Engineer: What is the target?

Analyst: It is ClpS from Rhodobacterales, the adapter protein of the ATP-dependent Clp protease. The binder is an antibody Fv. Nothing here has been made or tested, so every structure and outcome is a prediction.

Engineer: These are the sequences, with each chain numbered sequentially rather than by an antibody scheme.

Target: MALPLGNTRSMLSNVTLMADRKDNDDNDVGVALDVKPKTKRPPLYKVMILNDDFTPMEFVVMVLERFFGMSHAQSFELMLTVHKKGLAVVGVYSHEIAETKVAQVMDFAQRHQHPLQCTMEKE

Starting design: VH: QVQLVQSGGGLVQPGGSLRVSCAASGFTFSDYYMDWVRQAPGKGFEWVGRSRSKREGYTTEYAASVRGRFTISRHTSEDLLYLELNTVKTEDTAVYFCARLPPGNGGSGFHHGIFDIWGQGTMVTVSS VL: DIQMTQSPSSVSASVGDRVIITCRASQGIAEFLAWYQQKPGRAPRLLIYDASKLQSGVPSRFSGRGSGTEFTLTINSLQPEDFATYYCQQTVSSPPTFGGGTKVEIK

This is the structural model for those sequences.
Amino acid sequence: MALPLGNTRSMLSNVTLMADRKDNDDNDVGVALDVKPKTKRPPLYKVMILNDDFTPMEFVVMVLERFFGMSHAQSFELMLTVHKKGLAVVGVYSHEIAETKVAQVMDFAQRHQHPLQCTMEKE
Amino acid sequence: QVQLVQSGGGLVQPGGSLRVSCAASGFTFSDYYMDWVRQAPGKGFEWVGRSRSKREGYTTEYAASVRGRFTISRHTSEDLLYLELNTVKTEDTAVYFCARLPPGNGGSGFHHGIFDIWGQGTMVTVSS
Amino acid sequence: DIQMTQSPSSVSASVGDRVIITCRASQGIAEFLAWYQQKPGRAPRLLIYDASKLQSGVPSRFSGRGSGTEFTLTINSLQPEDFATYYCQQTVSSPPTFGGGTKVEIK
């Protein structure tokens, strides 16, 4: 499989901001009170790919395209970052999505007998 | 010392078959990808195909121009790489080289396709 | 497939000259480019890998540079034994693809 080259690295995740709670509330009960929406951001998890000496470059690019929805250019740039820096964050997700991504990559690499490692940690 | 010694080849008629062999020595054959690359007389190089390492079950990959006609295999206990050319065409006339690809290119990270050792080449002539 | 284009197709030069050979990739390949030397009737010999890394046993008069789509091989002081054809190859994707070659002739 041929692996075309990537350009500028771009890593985006779809994170929906929840409404923030503000400390200042206004109302008409004779005292100016701010109503602050209560918000809690769900914990997010970084998913990372680690370097090794045996996994083919083209396999890493394919993993990034297939499981992380990256363009070829983005996938190539991220593979290059892992290759040179030892690891890279490939996305930031909710706990459940991060676990799914890690499991998908690890299972796929194992079926193809590559030692590629994918892990997650709290952001 | 690391070397690749080729044998086989010769004259074959269009539609015919022959086998080219590549004997490896001086390294752990099963750890390396092994490729075939050909060079038509007076021309540059064209990649033919790949046998991956034991880690990947010796799976193979072929150039579009030869897929379905050529077969790459290994005799793993004898450290031999084979190329079987079937249903040959005149455009298959070339010197065929086997070549070795090191894993991670000496620890530099992910594997990529450098040919660090080449066999001496075997001429295959397809002529009626 | 990534197309590799070399220039010039041939060059005639004198012993001691500096020779520069150019290779262009049809898309970005970072530094994943190799250079090979092939003498008539012989197998190719790896000179340079990863655009600029000198293979063991290759004389230091050979050097490479480049990244992305543009690459050069330089022979800094041409010797009589450097008469050969030189090929670039992108090493990053399948199928591996080669430049058309540059024949260096010694005057």
């Amino acid at each position: 499989m041929a692996l075309p080259l990537g350009n500028t690295r771009s890593m985006l995740s779809n994170v929906t901001l929840m409404a923030d709670r503000k400390d200042n509330d206004d109302n008409d009960v004779g005292v100016a009170l701010d109503v602050k929406p209560k918000t809690k951001r769900p914990p997010l998890y970084k998913v990372m790919i680690l370097n090794d000496d045996f996994t083919p470059m083209e396999f890493v690019v394919m993993v990034l395209e297939r499981f992380f929805g990256m363009s070829h250019a983005q996938s190539f740039e991220l593979m290059l970052t892992v290759h040179k820096k030892g690891l890279a964050v490939v996305g930031v997700y909710s706990h459940e999505i991060a676990e799914t991504k890690v499991a998908q990559v690890m299972d796929f690499a194992q079926r193809h007998q590559h030692p590629l490692q994918c892990t997650m940690e709290k952001e | 010392q690391v070397q690749l010694v080729q044998s086989g080849g010769g004259l074959v008629q269009p539609g015919g078959s022959l086998r080219v062999s590549c004997a490896a020595s001086g390294f752990t054959f099963s750890d390396y990808y092994m490729d075939w690359v050909r060079q038509a007389p007076g021309k540059g190089f064209e990649w033919v195909g790949r046998s991956r390492s034991k880690r990947e079950g010796y799976t193979t990959e072929y150039a579009a121009s030869v897929r379905g006609r050529f077969t790459i295999s290994r005799h793993t206990s004898e450290d031999l790489l084979y190329l079987e050319l079937n249903t040959v065409k005149t455009e298959d006339t070339a010197v065929y080289f086997c070549a070795r690809l090191p894993p991670g290119n000496g620890g530099s990270g992910f594997h990529h396709g450098i040919f660090d050792i080449w066999g001496q080449g075997t001429m295959v002539t397809v002529s009626s | 497939d990534i197309q590799m284009t070399q220039s010039p197709s041939s060059v005639s030069a004198s012993v001691g000259d500096r020779v520069i050979i150019t290779c262009r990739a049809s898309q970005g390949i970072a530094e994943f480019l190799a250079w090979y030397q092939q003498k008539p009737g012989r197998a190719p010999r790896l000179l340079i890998y990863d655009a600029s890394k000198l293979q063991s046993g290759v004389p230091s008069r050979f050097s490479g540079r480049g990244s992305g789509t543009e690459f050069t091989l330089t022979i800094n002081s041409l010797q009589p034994e450097d008469f050969a054809t030189y090929y670039c190859q992108q090493t990053v994707s399948s199928p591996p693809t080669f430049g058309g070659g540059t024949k260096v002739e010694i005057k």

Where is the site?

Analyst: It spans the target's loops at N51 to P56 and Q113 to L116, plus helical residues including M57, E58, F76, L80, H83 and K84. Heavy-chain CDR-H3 reaches into the middle, CDR-H2 meets the loops, and the light chain lies against the helices.

Engineer: What does heavy-chain H111→M do? The histidine, in CDR-H3, makes backbone hydrogen bonds with target T55 and M57.

Analyst: Predicted affinity rises, and this becomes the best design so far. Methionine keeps the same backbone bonds. A flexible, nonpolar side chain may suit the surroundings better, though the contacts don't explain the gain.

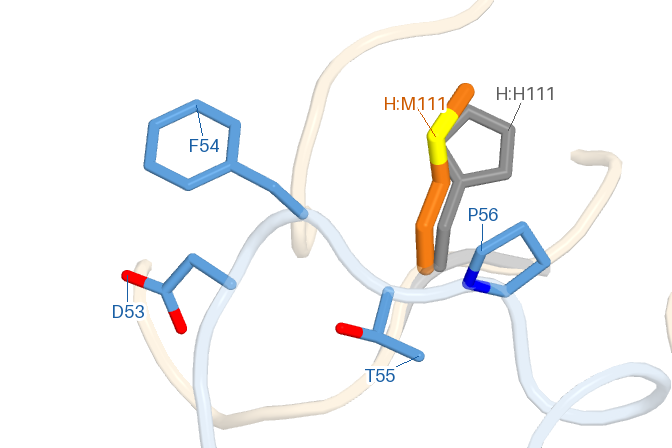
Heavy-chain H111→M beside target D53, F54, T55 and P56, with the old side chain gray, the new one orange and the target's residues blue. Each close-up shows one of several predicted models, with close polar atoms joined by dashes; a bond that most other predictions lack is treated as absent in the text.

Engineer: With M111 kept, what about heavy-chain G113→Y? That CDR-H3 glycine has no lasting contact with the target.

Analyst: The modelled interface improves, so Y113 is carried forward too. The tyrosine rests on target P56 and hydrogen-bonds to E58, while light-chain S94 gains another bond to E58. The ring probably covers unused nonpolar surface while its hydroxyl reaches the carboxylate.

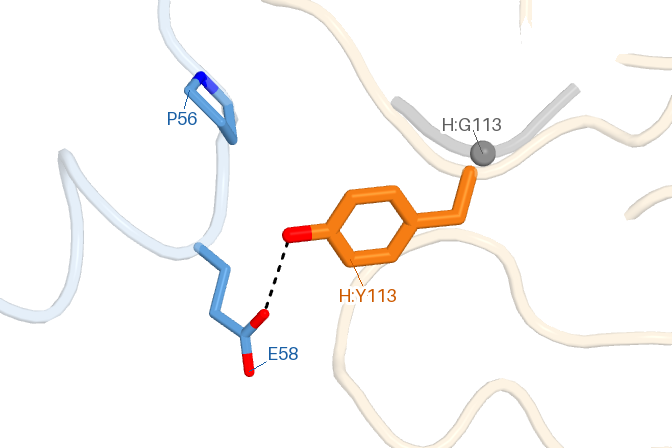
Heavy-chain G113→Y with target P56 and E58.

Engineer: Suppose heavy-chain Y113→T comes with light-chain F32→Y. The tyrosine holds target P56 and E58, and the CDR-L1 phenylalanine lies against M57, F76, L80 and H83.

Analyst: That candidate scores below the best design so far and is dropped. T113 no longer engages the target, and Y32 keeps only M57 and L80. Threonine seems too short to replace tyrosine, but this pair alone cannot assign the blame.

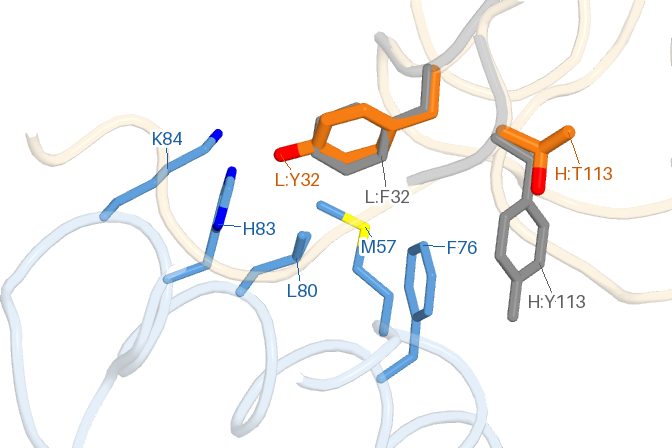
Light-chain F32→Y and heavy-chain Y113→T near target M57, F76, L80, H83 and K84, with the old binder laid onto the new pose.

Engineer: How about heavy-chain G109→N with light-chain E31→R? The glycine's backbone bonds to target D53, and the glutamate forms a salt bridge with K84.

Analyst: Predicted affinity falls sharply, and neither swap stays. N109 leans on target N51 without the D53 bond, and R31 finds no stable partner. Arginine puts positive charge near a lysine, and asparagine may crowd the loop, so either could be responsible.

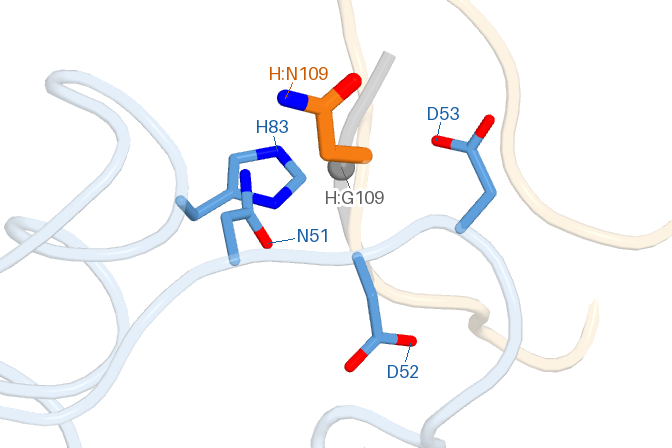
Heavy-chain G109→N with target N51, D52, D53 and H83.

Engineer: And heavy-chain P103→T plus F110→L, both in CDR-H3? The proline touches target F54. The phenylalanine sits among N51, D52, T55, M57, V60, M79, V82, H83 and L116.

Analyst: The candidate scores about level, so the best design so far stands. T103 lets go of F54. L110 loses its packing against N51, D52 and L116, but keeps the rest, along with backbone bonds to N51, D52 and H83. Leucine apparently fills enough of this largely hydrophobic pocket.

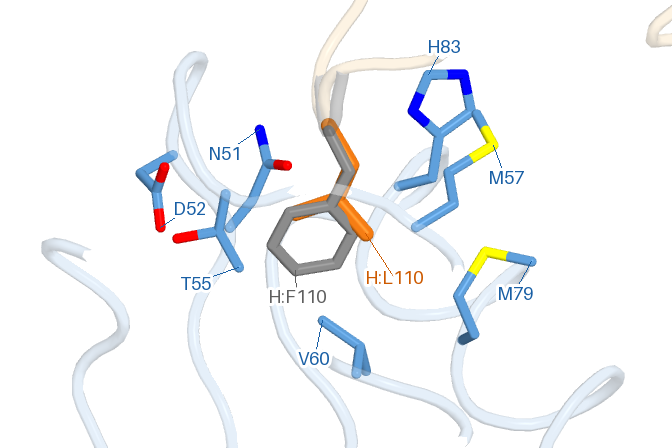
Heavy-chain F110→L among target N51, D52, T55, M57, V60, M79 and H83.

Engineer: What happens with heavy-chain Y33→R and G107→R? The CDR-H1 tyrosine grazes target P56 and H114, and the glycine's backbone bonds to D53.

Analyst: The modelled interface deteriorates badly, and both are discarded. R33 bonds to the backbone of target F54, but R107 holds nothing. Heavy-chain S108 also loses D53, and Y113 comes off P56. These bulky, charged side chains may displace CDR-H3, though their effects can't be separated.

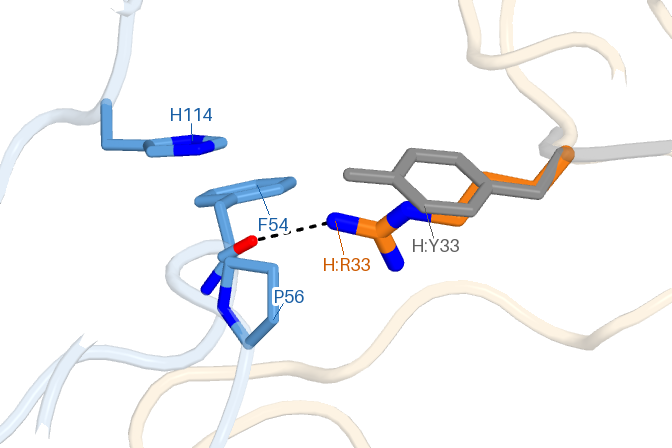
Heavy-chain Y33→R with target F54, P56 and H114.

Engineer: What about light-chain F32→Y alone, at the ring that meets target M57, F76, L80 and H83?

Analyst: Predicted affinity is essentially unchanged, and F32 stays. Tyrosine keeps M57 and L80 and trades packing against F76 and H83 for a hydrogen bond to H83, apparently an even exchange. That points to heavy-chain Y113→T as the likely cost in the earlier pair.

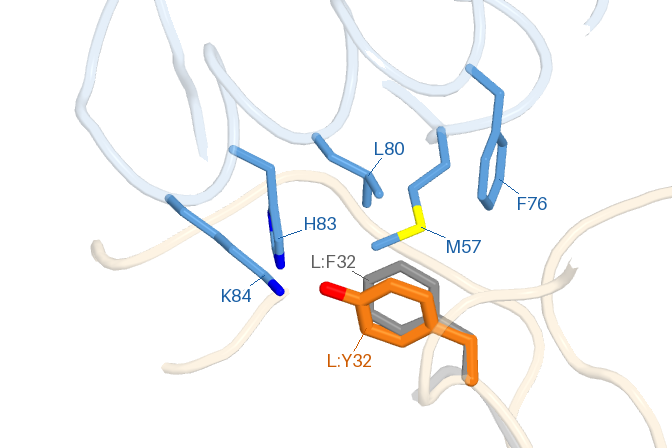
Light-chain F32→Y with target M57, F76, L80, H83 and K84.

Engineer: Take heavy-chain R55→Q with light-chain A30→P. The CDR-H2 arginine lies against target F54 and P115, and the CDR-L1 alanine against F76 and L80.

Analyst: This scores far below the best design so far and is set aside. Q55 retains P115 but loses F54, while P30 keeps the alanine's partners. Arginine may cover the aromatic ring better than glutamine can, or proline may strain CDR-L1.

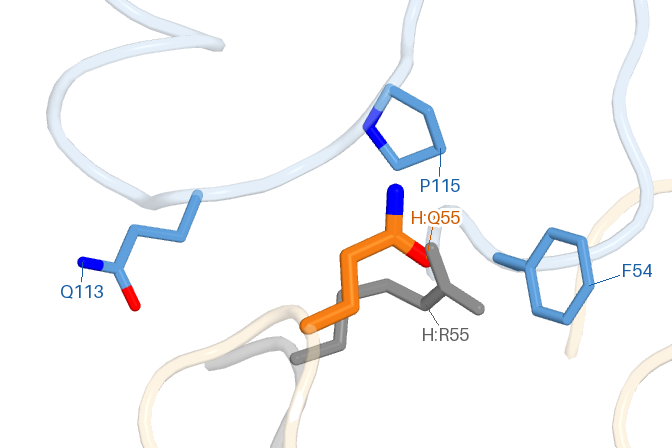
Heavy-chain R55→Q with target F54, Q113 and P115.

Engineer: Does heavy-chain N105→F matter? This CDR-H3 asparagine has no steady hold on the target.

Analyst: The candidate scores much the same and isn't adopted. Phenylalanine finds no partner either, presumably because the position is too far from the target. Heavy-chain G107 and S108 lose their bonds to target D53, and Y113 its contact with P56, without evident net cost.

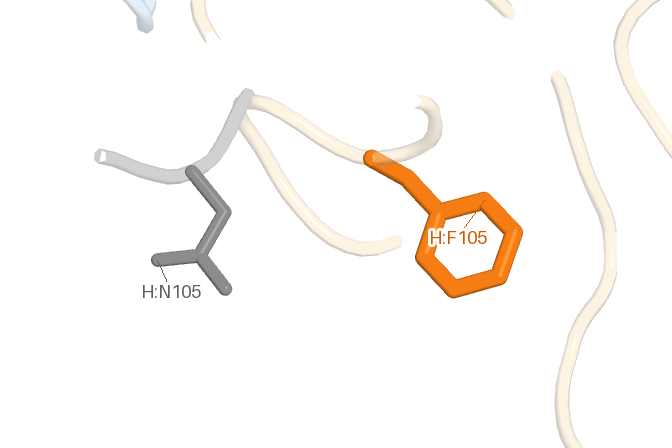
Heavy-chain N105→F, with the old binder laid onto the new pose and no target residue close enough to draw.

Engineer: And light-chain G28→L, where the CDR-L1 glycine only brushes target F76?

Analyst: The modelled interface holds steady, so glycine remains. Leucine also just skims F76. At this edge of the site, added hydrophobic bulk seems to have little to bury itself against.

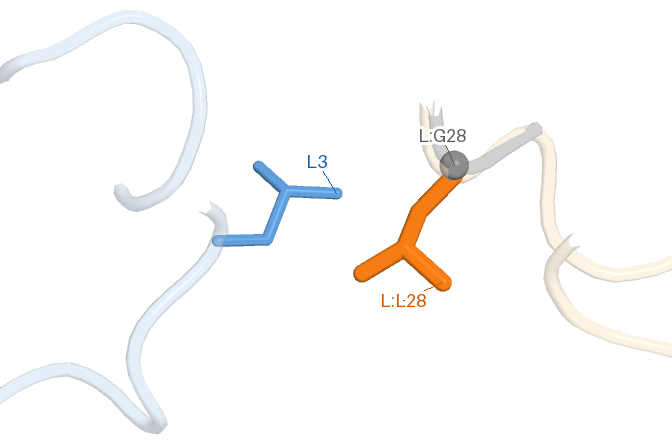
Light-chain G28→L with target L3.

Engineer: What of heavy-chain Y113→D with light-chain E31→F? The tyrosine engages target P56 and E58, and the glutamate pairs with K84.

Analyst: There is a large fall in predicted affinity, and neither is kept. D113 loses both partners, and light-chain S94 loses a bond to E58. F31 lies against L80 and K84 but cannot form a salt bridge. Aspartate near E58 may add repulsion, though the damage could come from either swap.

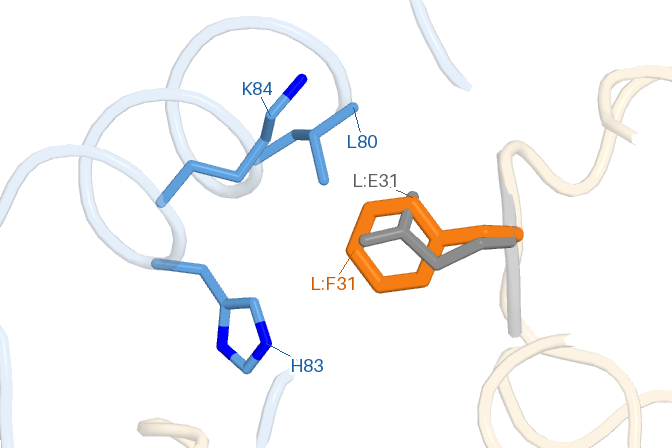
Light-chain E31→F with target L80, H83 and K84, the old binder laid onto the new pose.

Engineer: How does light-chain S94→F fare? This CDR-L3 serine hydrogen-bonds to target E58 through both backbone and side chain.

Analyst: It scores far below the best design so far, so serine stays. Phenylalanine presses against E58 without either bond, and some CDR-H3 contacts with target D53 and P56 disappear. Covering a carboxylate with a nonpolar ring while removing its hydrogen-bond partner is probably costly.

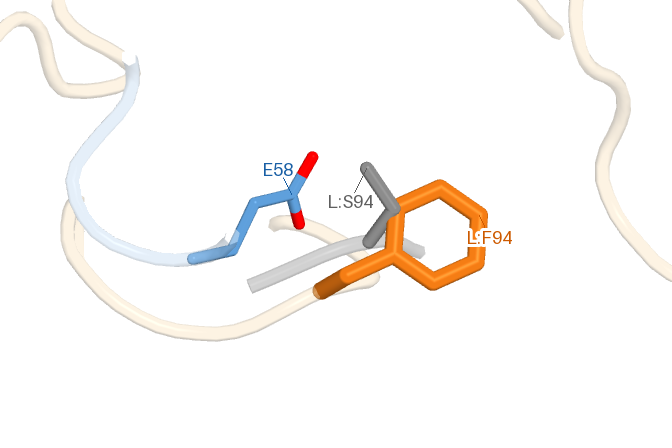
Light-chain S94→F with target E58.

Engineer: What about heavy-chain S108→T? The serine's backbone bonds to target D53.

Analyst: Predicted affinity hardly moves, and the swap isn't taken up. Threonine makes the same bond, which runs through the backbone and so probably cares little about an extra methyl group.

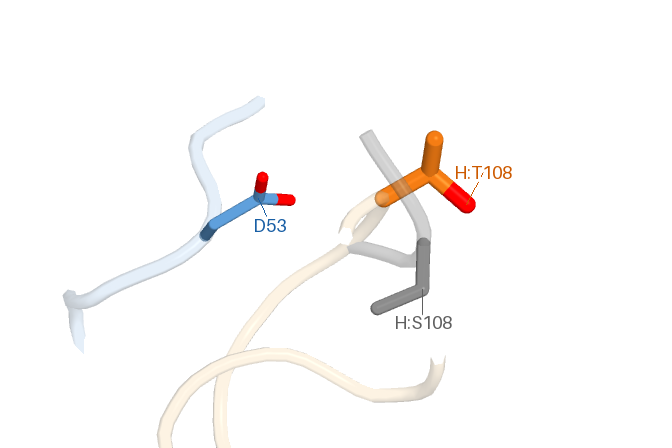
Heavy-chain S108→T with target D53.

Engineer: Consider heavy-chain N105→G with H112→R. The asparagine has no regular partner, and the CDR-H3 histidine rests on target M57.

Analyst: The modelled interface improves, making this the best design so far. G105 remains out of contact, and R112 still rests on M57. Heavy-chain M111 now packs against target F54 and P56, while G107 and S108 give up their D53 bonds. Glycine may let the loop resettle, or arginine may fit better along M57, but neither swap can be credited alone.

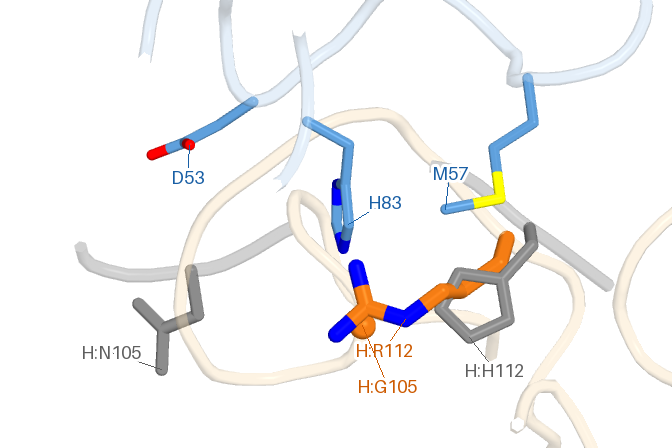
Heavy-chain H112→R and N105→G with target D53, M57 and H83.

Engineer: On that design, what does heavy-chain G109→A do? The glycine still bonds to target D53 through its backbone.

Analyst: Predicted affinity falls, so glycine is retained. Alanine keeps the bond, and heavy-chain S108 gains backbone bonds to target N51 and D53, but M111 comes away from F54 and P56. Even a methyl group may shift this turn, which would also fit the earlier result with asparagine.

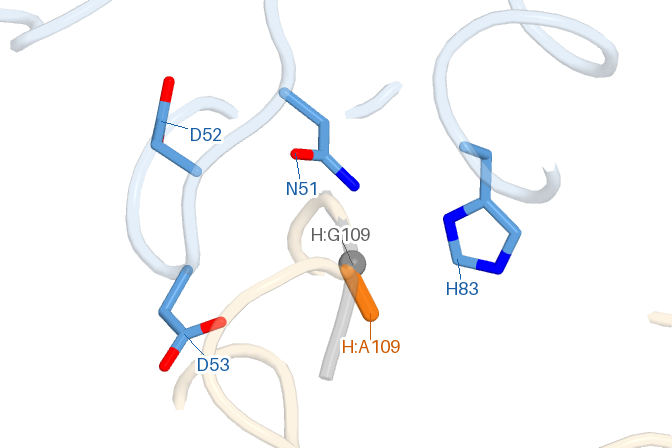
Heavy-chain G109→A with target N51, D52, D53 and H83.

Engineer: And heavy-chain Y33→V with R112→N? The tyrosine lightly touches target F54, P56 and H114, and the arginine lies on M57.

Analyst: The pair scores below the best design so far and is not kept. V33 is out of contact, though N112 still meets M57. Heavy-chain M111 loses target P56, and light-chain S94 loses a bond to E58. The shorter side chains may support their neighbours less well, with the share of each unclear.

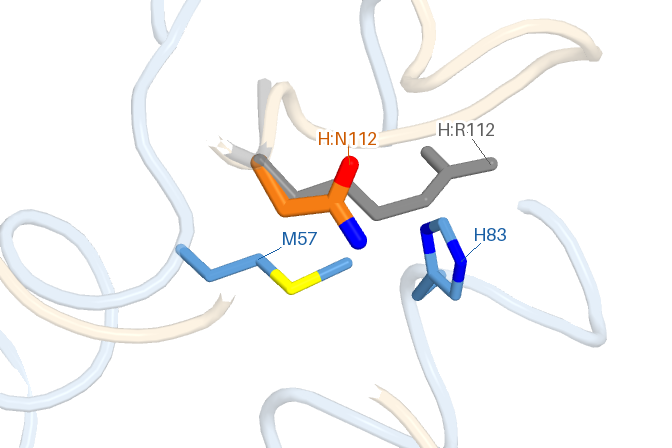
Heavy-chain R112→N with target M57 and H83.

Engineer: Which design is best overall?

Analyst: The one carrying heavy-chain N105→G, H111→M, H112→R and G113→Y, with the light chain unchanged. It scores far above the start, and its interface is predicted with confidence.

Final design: VH: QVQLVQSGGGLVQPGGSLRVSCAASGFTFSDYYMDWVRQAPGKGFEWVGRSRSKREGYTTEYAASVRGRFTISRHTSEDLLYLELNTVKTEDTAVYFCARLPPGGGGSGFMRYIFDIWGQGTMVTVSS VL: DIQMTQSPSSVSASVGDRVIITCRASQGIAEFLAWYQQKPGRAPRLLIYDASKLQSGVPSRFSGRGSGTEFTLTINSLQPEDFATYYCQQTVSSPPTFGGGTKVEIK

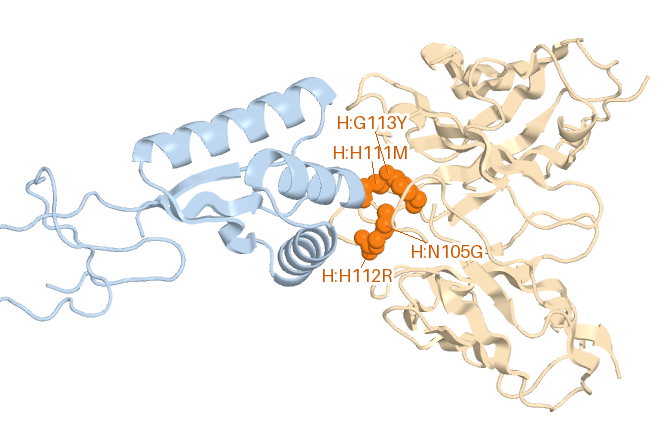
The whole final complex, with the target pale blue, the binder pale orange and the side chains that differ from the start as orange spheres.

Engineer: So what does this target want from a binder?

Analyst: The predictions favor a CDR-H3 that bonds through its backbone along target N51 to M57 and puts a hydrophobic side chain, phenylalanine or apparently leucine, into the pocket at heavy-chain 110. Around that, they favor heavy-chain glycine at 109, methionine at 111 over target F54 and P56, and tyrosine at 113 reaching P56 and E58. Heavy-chain G105 and R112 are supported only as a pair.

On the light chain, they favor an aromatic ring at 32 against target M57 and L80, and a small hydrogen-bonding residue at 94 for E58. Light-chain E31, paired with target K84, and heavy-chain R55, against F54, look worth keeping, though each is replaced only alongside another swap.

They disfavor a side chain at heavy-chain 109, a short one at heavy-chain 113, and nonpolar bulk at light-chain 94. Larger hydrophobic residues at heavy-chain 105 or light-chain 28 bring no predicted gain.